The target is the side tail fibre protein Stf (repeat 2) of bacteriophage lambda.

Target sequence: MAFKSLATPNIGTSGSPTAVTPTVSSGNTATLIGLSLANTTSANITVSAKLAKSGGTSAFLVKDATILPGGALVIVGGDQKVVLEAGDSVTSYASASNSADAVVSYLS

Starting minibinder: DRVLIEATPEHLERMLRLAKEDGVPEIALRYLRRLIEAMKRGDEEAAAKHAAAFMTEMTPGPPRKMRRFMRLFQEAMEQ

Predicted complex (target, then binder):
Amino acid sequence: MAFKSLATPNIGTSGSPTAVTPTVSSGNTATLIGLSLANTTSANITVSAKLAKSGGTSAFLVKDATILPGGALVIVGGDQKVVLEAGDSVTSYASASNSADAVVSYLS
Amino acid sequence: DRVLIEATPEHLERMLRLAKEDGVPEIALRYLRRLIEAMKRGDEEAAAKHAAAFMTEMTPGPPRKMRRFMRLFQEAMEQ
């Protein structure tokens, strides 16, 4: 078991969402303990993040949330944990290309 | 291109030393020690609990939490 950090720069837009969590293989889990999205531009952007279960069910963790220039949004943090099972992911997108980076911290 | 960094208990022990030198609050250091111990014994539930507590106490304020954590984490990996 290891404590891991996965950085995904330059997440996509709504037509091309980006998986920001690791691939979870059969028989394994990943416990997300931190997920943040940072605005790398000088303009307001919005970001969205969706939990997608392998069975096809999905739900937004946040949708169209504004991040000010130089700011960041923490979607998973504090005592809240999100467990990913095999085939689960978090996908994220921003209102503009080249505008947001994602970092997730997890155990697996 | 995504970048993955993996830390063993030994890497986190180095992070503990660096965090203490950086003035990280003792409550956060205590949770980091508990995380390291849980990882060594393979206690996944305890490790997740202590990791979450560590991150909560590590850095106040969302933007600064991530930058301080990433700096110390990267330094620990480089030793």
């Amino acid at each position: 078991m290891a404590f891991k950090s996965l950085a995904t720069p330059n997440i996509g837009t709504s037509g091309s969402p980006t998986a920001v969590t690791p691939t979870v293989s059969s028989g394994n889990t990943a416990t997300l303990i931190g997920l943040s999205l940072a605005n790398t531009t000088s303009a307001n952007i919005t970001v969205s993040a969706k939990l997608a279960k392998s069975g096809g069910t999905s739900a937004f963790l946040v949708k169209d949330a504004t991040i000010l220039p130089g700011g960041a949004l923490v979607i998973v943090g504090g005592d809240q944990k999100v467990v990913l099972e095999a085939g689960d992911s978090v996908t994220s997108y921003a209102s503009a290309s080249n505008s947001a980076d994602a970092v997730v911290s997890y155990l697996s | 291109d995504r970048v993955l960094i993996e830390a063993t208990p030994e890497h986190l022990e180095r992070m503990l030393r660096l965090a203490k030198e950086d003035g990280v609050p003792e409550i956060a250091l205590r949770y980091l020690r508990r995380l390291i111990e849980a990882m060594k014994r393979g206690d996944e539930e305890a490790a997740a609990k202590h990791a979450a507590a560590f991150m909560t106490e590590m850095t106040p304020g969302p933007p600064r939490k991530m930058r301080r954590f990433m700096r110390l984490f990267q330094e620990a990996m480089e030793q």

All structures and binding outcomes here come from computed models of the complex, and none is measured.

## Mutant 1

Problem: Binder L35 grazes target L107, and binder F69 rests against target F3. Is L35W+F69W predicted to benefit engagement of the target?

Solution: No, it is predicted to be detrimental, so the starting design remains the current lead. No reliable placement emerges, though two tryptophans may be too bulky here.

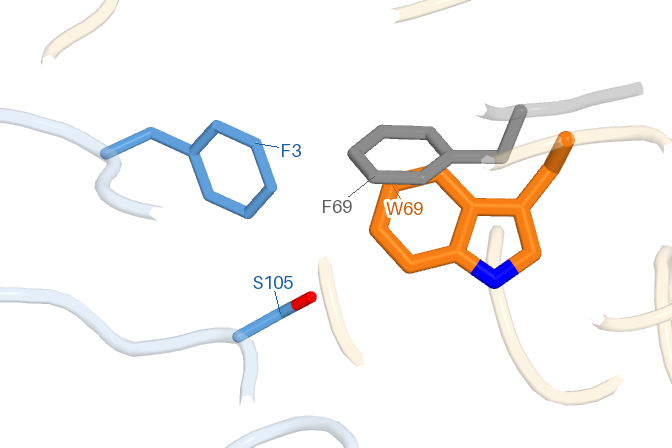
F69W beside target F3 and S105, with the old side chain gray, the new one orange and target residues blue. Throughout, dashed lines are the polar contacts of just the one model drawn; only those that persist from model to model count as bonds in the text.

## Mutant 2

Problem: Binder M66, in helix 4, lies against target V103. Could you tell me whether M66E improves predicted affinity?

Solution: No, predicted affinity is steady, and the current lead stays. The model is too uncertain to show what the glutamate touches.

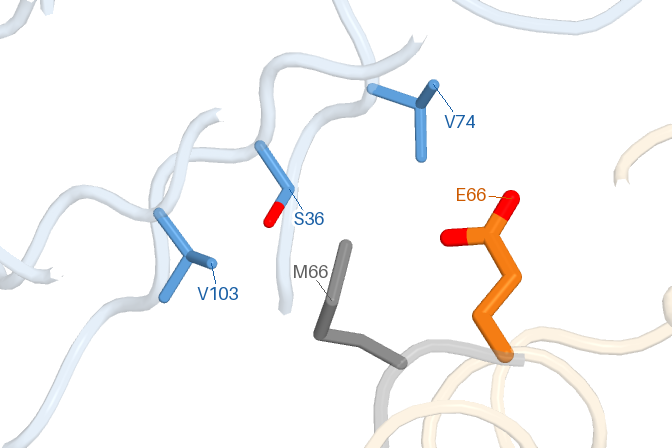
M66E with target S36, V74 and V103.

## Mutant 3

Problem: Say we engineer K49R into binder helix 3, where the lysine brushes target K81. Gain, loss or no real change in modelled binding?

Solution: No real change, and it is not kept. Arginine makes the same marginal contact with the same charge, which probably explains the tie.

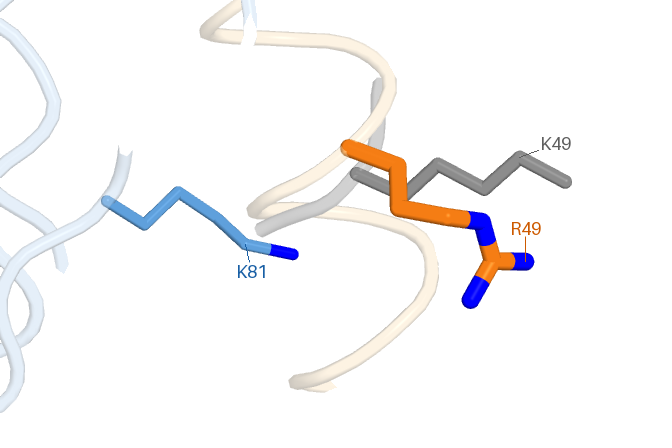
K49R near target K81.

## Mutant 4

Problem: In the binder's loops, R2 leans on target L6 and T8 and hydrogen-bonds to the target backbone at A19 and T21, while binder P62 meets target V74. If I introduce R2M+P62I, does predicted binding go down?

Solution: No, it holds steady, and the current lead is unchanged. Methionine cannot donate arginine's hydrogen bonds, but without a dependable pose the tie is unexplained.

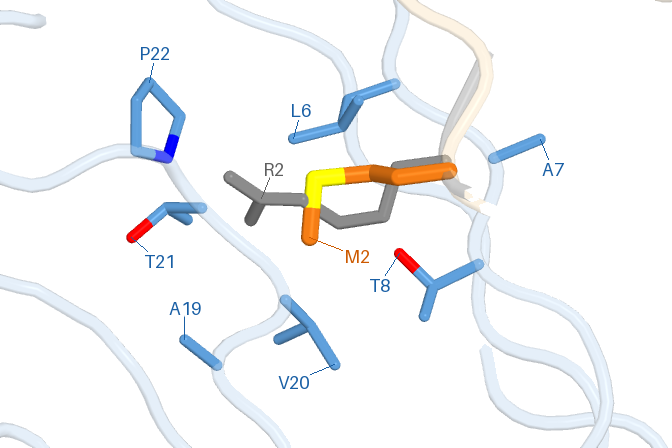
R2M among target L6, T8, A19 and T21.

## Mutant 5

Problem: Binder L35, in helix 2, skims target L107, and binder M70, in helix 4, sits on target V103. Can L35I+M70L be regarded as beneficial?

Solution: No, it is computed to be detrimental and is dropped. Its contacts are uncertain. Both replacements stay hydrophobic, so side-chain shape may matter at either position.

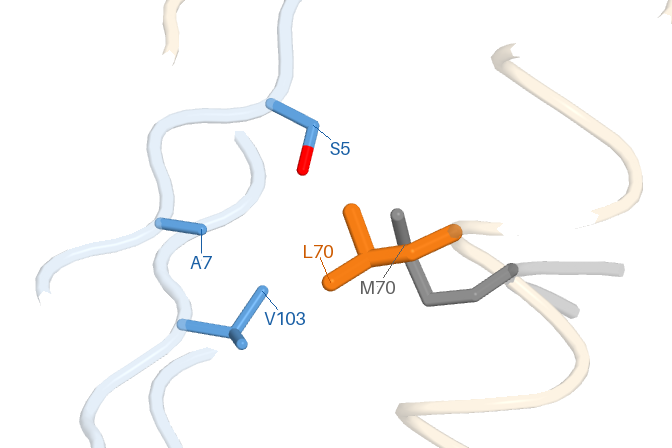
M70L with target S5, A7 and V103.

## Mutant 6

Problem: In helix 2, binder A38 just reaches target M1, and binder M39 contacts target A2. Does A38H+M39W improve predicted affinity?

Solution: No, predicted affinity drops, and the pair is discarded. The mutant cannot be placed with confidence, though larger rings might crowd the target's N-terminus.

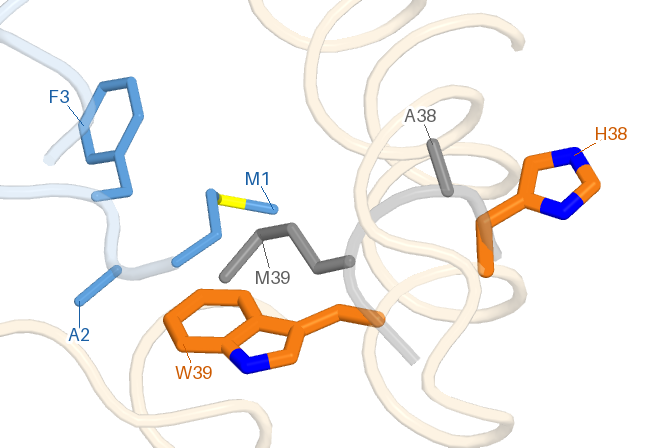
A38H+M39W beside target M1, A2 and F3.

## Mutant 7

Problem: Binder V3, in the strand, shares backbone hydrogen bonding with target A7. Say we make V3N: gain, loss or no real change in predicted binding?

Solution: No real change, so valine stays. Asparagine preserves the pairing, presumably because it depends on main-chain atoms.

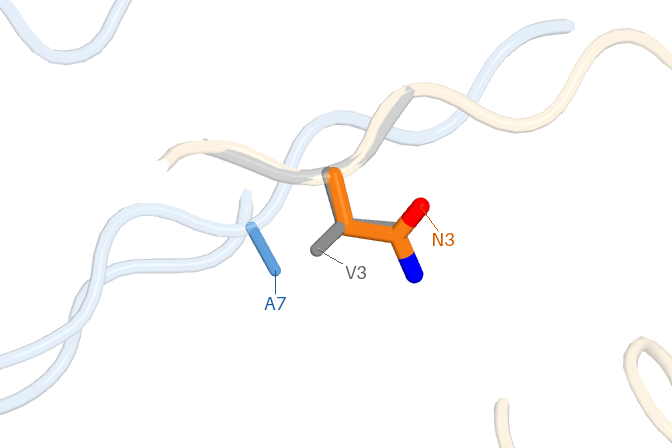
V3N opposite target A7.

## Mutant 8

Problem: Further along the strand, binder L4 nestles against target L6 and Y106, and binder I5 pairs backbones with target S5. If I introduce L4R+I5R, does modelled binding go down?

Solution: Yes, it drops, and the current lead stands. No trustworthy pose results. Adjacent positive charges may unsettle the strand, but neither replacement can be singled out.

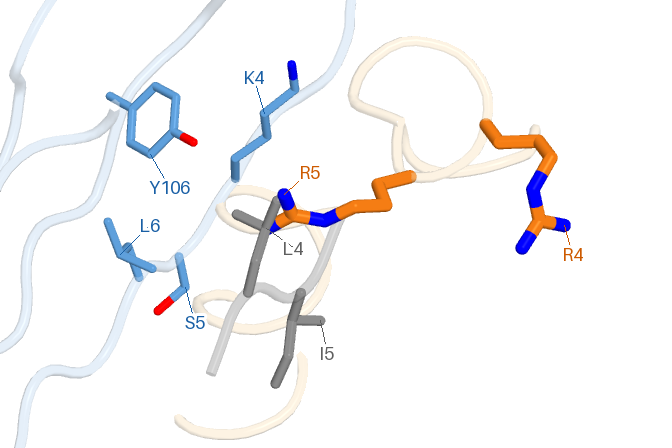
L4R+I5R, laid onto the earlier design's pose, with target K4, S5, L6 and Y106.

## Mutant 9

Problem: Binder A38 has only a glancing contact with target M1. Is A38W expected to benefit engagement?

Solution: No, it is predicted to be inconsequential and is left out. Even tryptophan scarcely reaches target M1. This tolerance of bulk casts suspicion on M39W in mutant 6, without proving it responsible.

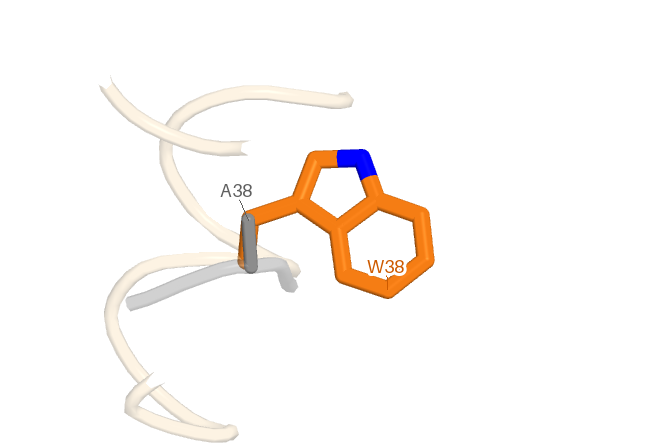
A38W, with no target residue close enough to draw.

## Mutant 10

Problem: Binder M55, in helix 3, lightly touches target F3, I33 and S105. Can you tell me whether M55H improves predicted affinity?

Solution: Yes, predicted affinity improves greatly, and this mutant becomes the current lead. The histidine fits against target G34, L35, V103 and S105, and hydrogen-bonds to target S36, S105 and the L35 backbone. Its ring can both donate and accept hydrogen bonds, which likely suits these polar groups amid hydrophobic neighbours. Binder A51 and F54 also gain target F3 and binder A52 gains target I33, while binder A47 loses target M1.

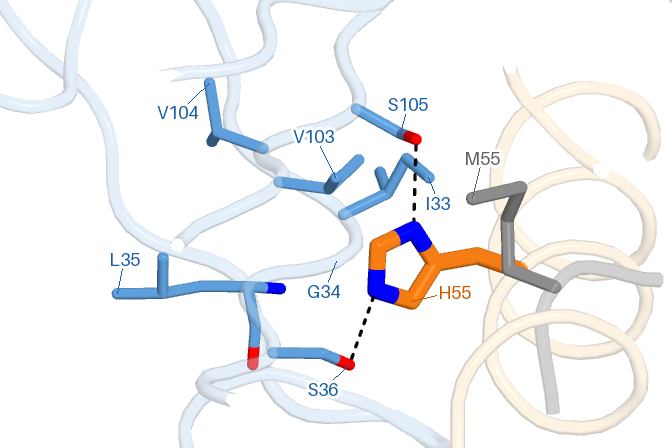
M55H, with the old binder laid onto the new pose, among target G34, L35, S36, V103 and S105.

## Mutant 11

Problem: Binder A53, in helix 3, has no lasting target contact, and binder P62 now grazes target G70. Say we engineer A53H+P62S: gain, loss or no real change in computed binding?

Solution: Gain, making this the current lead. The new histidine lies on target G78 and hydrogen-bonds to target D79, while the serine skims target G70, G71 and A72. Binder P63 and M66 pick up target A38 and L37, respectively. The added hydrogen bond, a more flexible loop or both could be responsible.

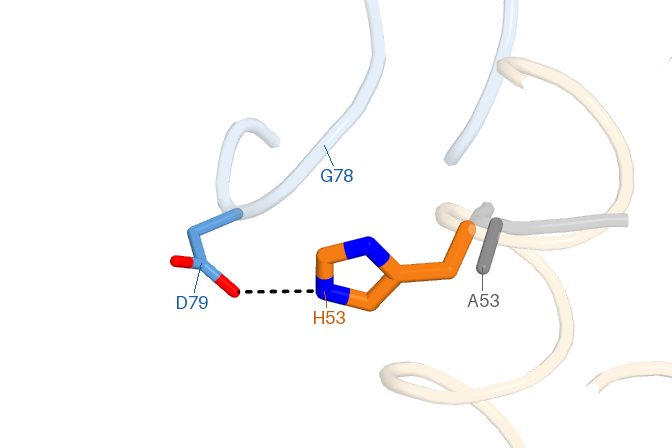
A53H beside target G78 and D79.

## Mutant 12

Problem: Binder R2 still contacts target L6, T8, A19 and T21, and binder A52 rests on target I33. If I introduce R2Q+A52G, does predicted binding go down?

Solution: No, it goes up, and both replacements join the current lead. Glutamine keeps the packing and the bond to target A19, trading the bond to target T21 for one to T8. Glycine forms a backbone hydrogen bond with target G78, perhaps because losing the methyl lets helix 3 approach more closely. Binder A48 gains target K81, and binder P60 loses target V74. The credit cannot be divided between the replacements.

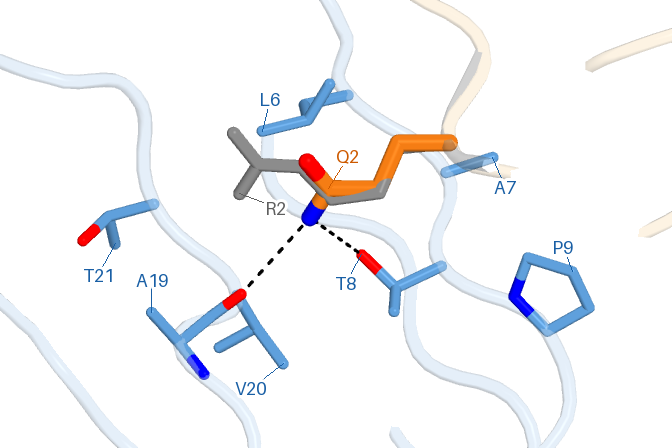
R2Q among target L6, T8, A19 and T21.

## Mutant 13

Problem: Binder V3 pairs with target A7, and binder L35 now presses on target F3. Can V3L+L35W be considered beneficial?

Solution: No, it is predicted to be severely detrimental and is rejected. Both contacts survive and others appear, but binder L12 loses target F3, and binder M39 loses target M1 and A2. Since V3N is tolerated, crowding by tryptophan is the likelier cause, although L35W is never tested alone.

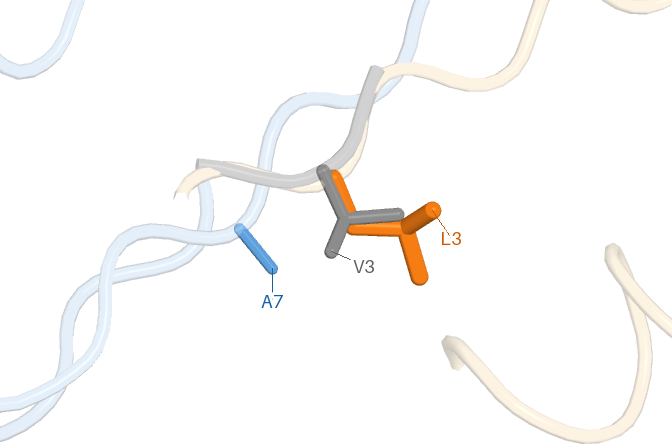
V3L opposite target A7.

## Mutant 14

Problem: Binder L4 touches target L6 and Y106, and binder loop residue G61 bonds through its backbone to target A72. Does L4Q+G61E improve modelled affinity?

Solution: No, modelled affinity is steady, and neither is kept. Glutamine retains target L6 and hydrogen-bonds to target Y106, possibly offsetting lost hydrophobic contact. Glutamate preserves the backbone bond, while binder M66 loses target A102.

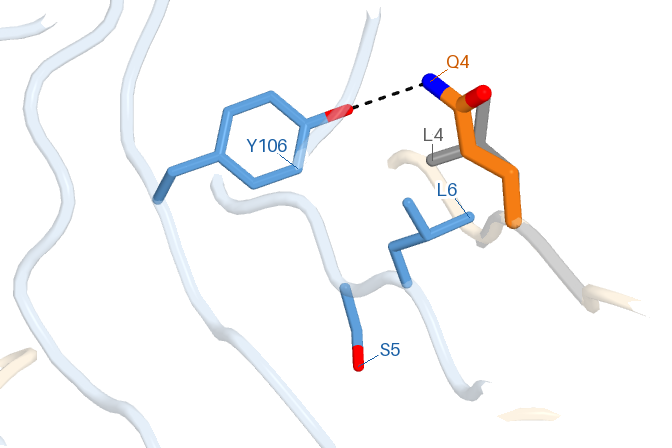
L4Q with target S5, L6 and Y106.

## Mutant 15

Problem: Binder A51 tucks against target F3 and I33, and binder P63 begins helix 4 against target A38, G70 and G71. Say we make A51F+P63Q: gain, loss or no real change in predicted binding?

Solution: Loss, so the current lead stays. Phenylalanine additionally reaches target K4, S105 and L107. Glutamine exchanges target G71 for N39 and makes a backbone bond with target G70. However, binder L12 and M39 lose the same contacts as in mutant 13, suggesting that bulk near target F3 displaces them. Losing the rigid proline may also contribute.

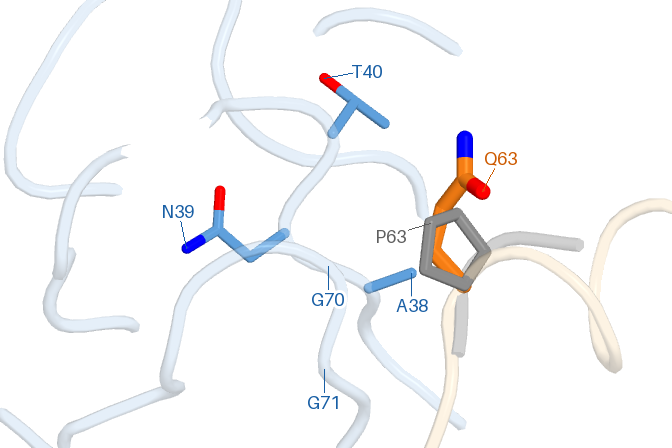
P63Q among target A38, N39, G70 and G71.

## Mutant 16

Problem: Binder L12, in helix 1, touches target F3, and binder M39 covers target M1, A2 and F3. If I introduce L12P+M39R, does computed binding go down?

Solution: Yes, it drops sharply, and neither is retained. Proline makes no consistent contact, and arginine keeps only target F3. Binder T59 gains packing, but binder F54 leaves target F3 and binder H55 loses its bond to target L35. Proline may distort the helix, and arginine's charge may suit this hydrophobic patch poorly.

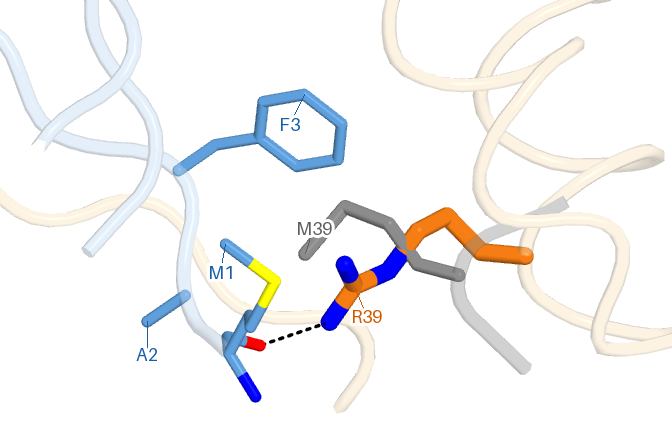
M39R beside target M1, A2 and F3.

## Mutant 17

Problem: Binder M66 now spans target S36, A38, D101, A102 and V103. Is M66L predicted to benefit engagement?

Solution: No, it is inconsequential in the model and is not adopted. Leucine keeps target S36, A38 and V103, suggesting that methionine's extra reach adds little.

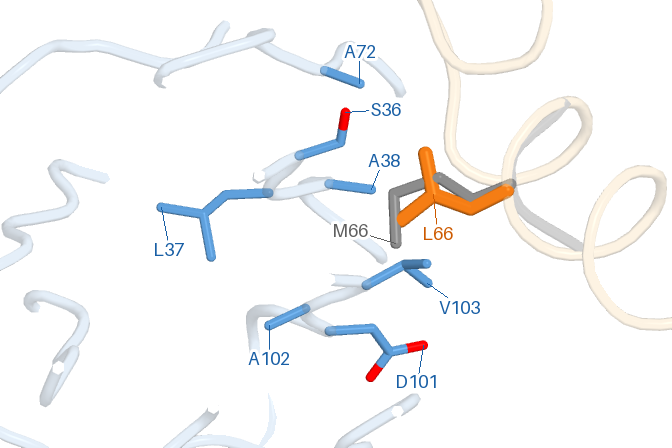
M66L with target S36, A38, D101, A102 and V103.

## What this target wants

The best design is mutant 12, which carries R2Q+A52G+A53H+M55H+P62S and ranks far above the start in predicted binding.

Its sequence: DQVLIEATPEHLERMLRLAKEDGVPEIALRYLRRLIEAMKRGDEEAAAKHAGHFHTEMTPGSPRKMRRFMRLFQEAMEQ

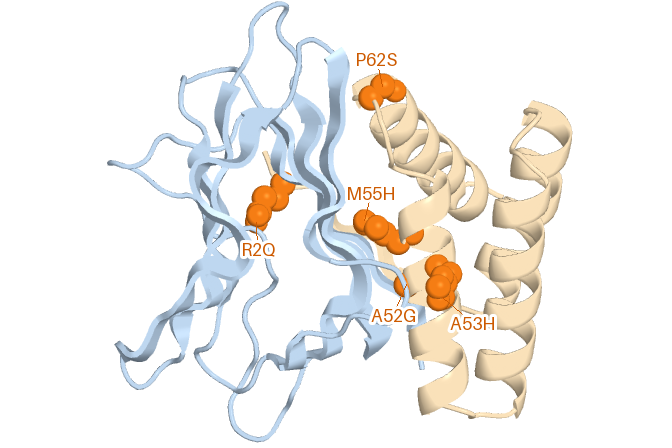
The final complex, with the target pale blue, the binder pale orange and side chains that differ from the start as orange spheres.

The predictions most clearly favor histidine at binder position 55, hydrogen-bonding to target S36, S105 and the L35 backbone. They also favor binder G52 and H53 against the target's G78–D79 loop, together with binder Q2 and S62, although these gains come only in pairs.

Binder V3, I5 and A7 pair with the target's N-terminal strand through their backbones. Target F3 is enclosed by hydrophobic binder residues L12, L35, M39, A51, F54, F69 and F73, while binder M66 and M70 cover target V103. Binder positions 3, 4, 38, 49, 61 and 66 each accept some change without predicted benefit.

The models favor keeping the fit around target F3 and avoiding larger aromatics at binder positions 35, 39 and 51, proline at 12, and arginine at 39 or at both 4 and 5. These cautions also rest on paired replacements, but they suggest that new contacts are a poor trade for the packing around target F3.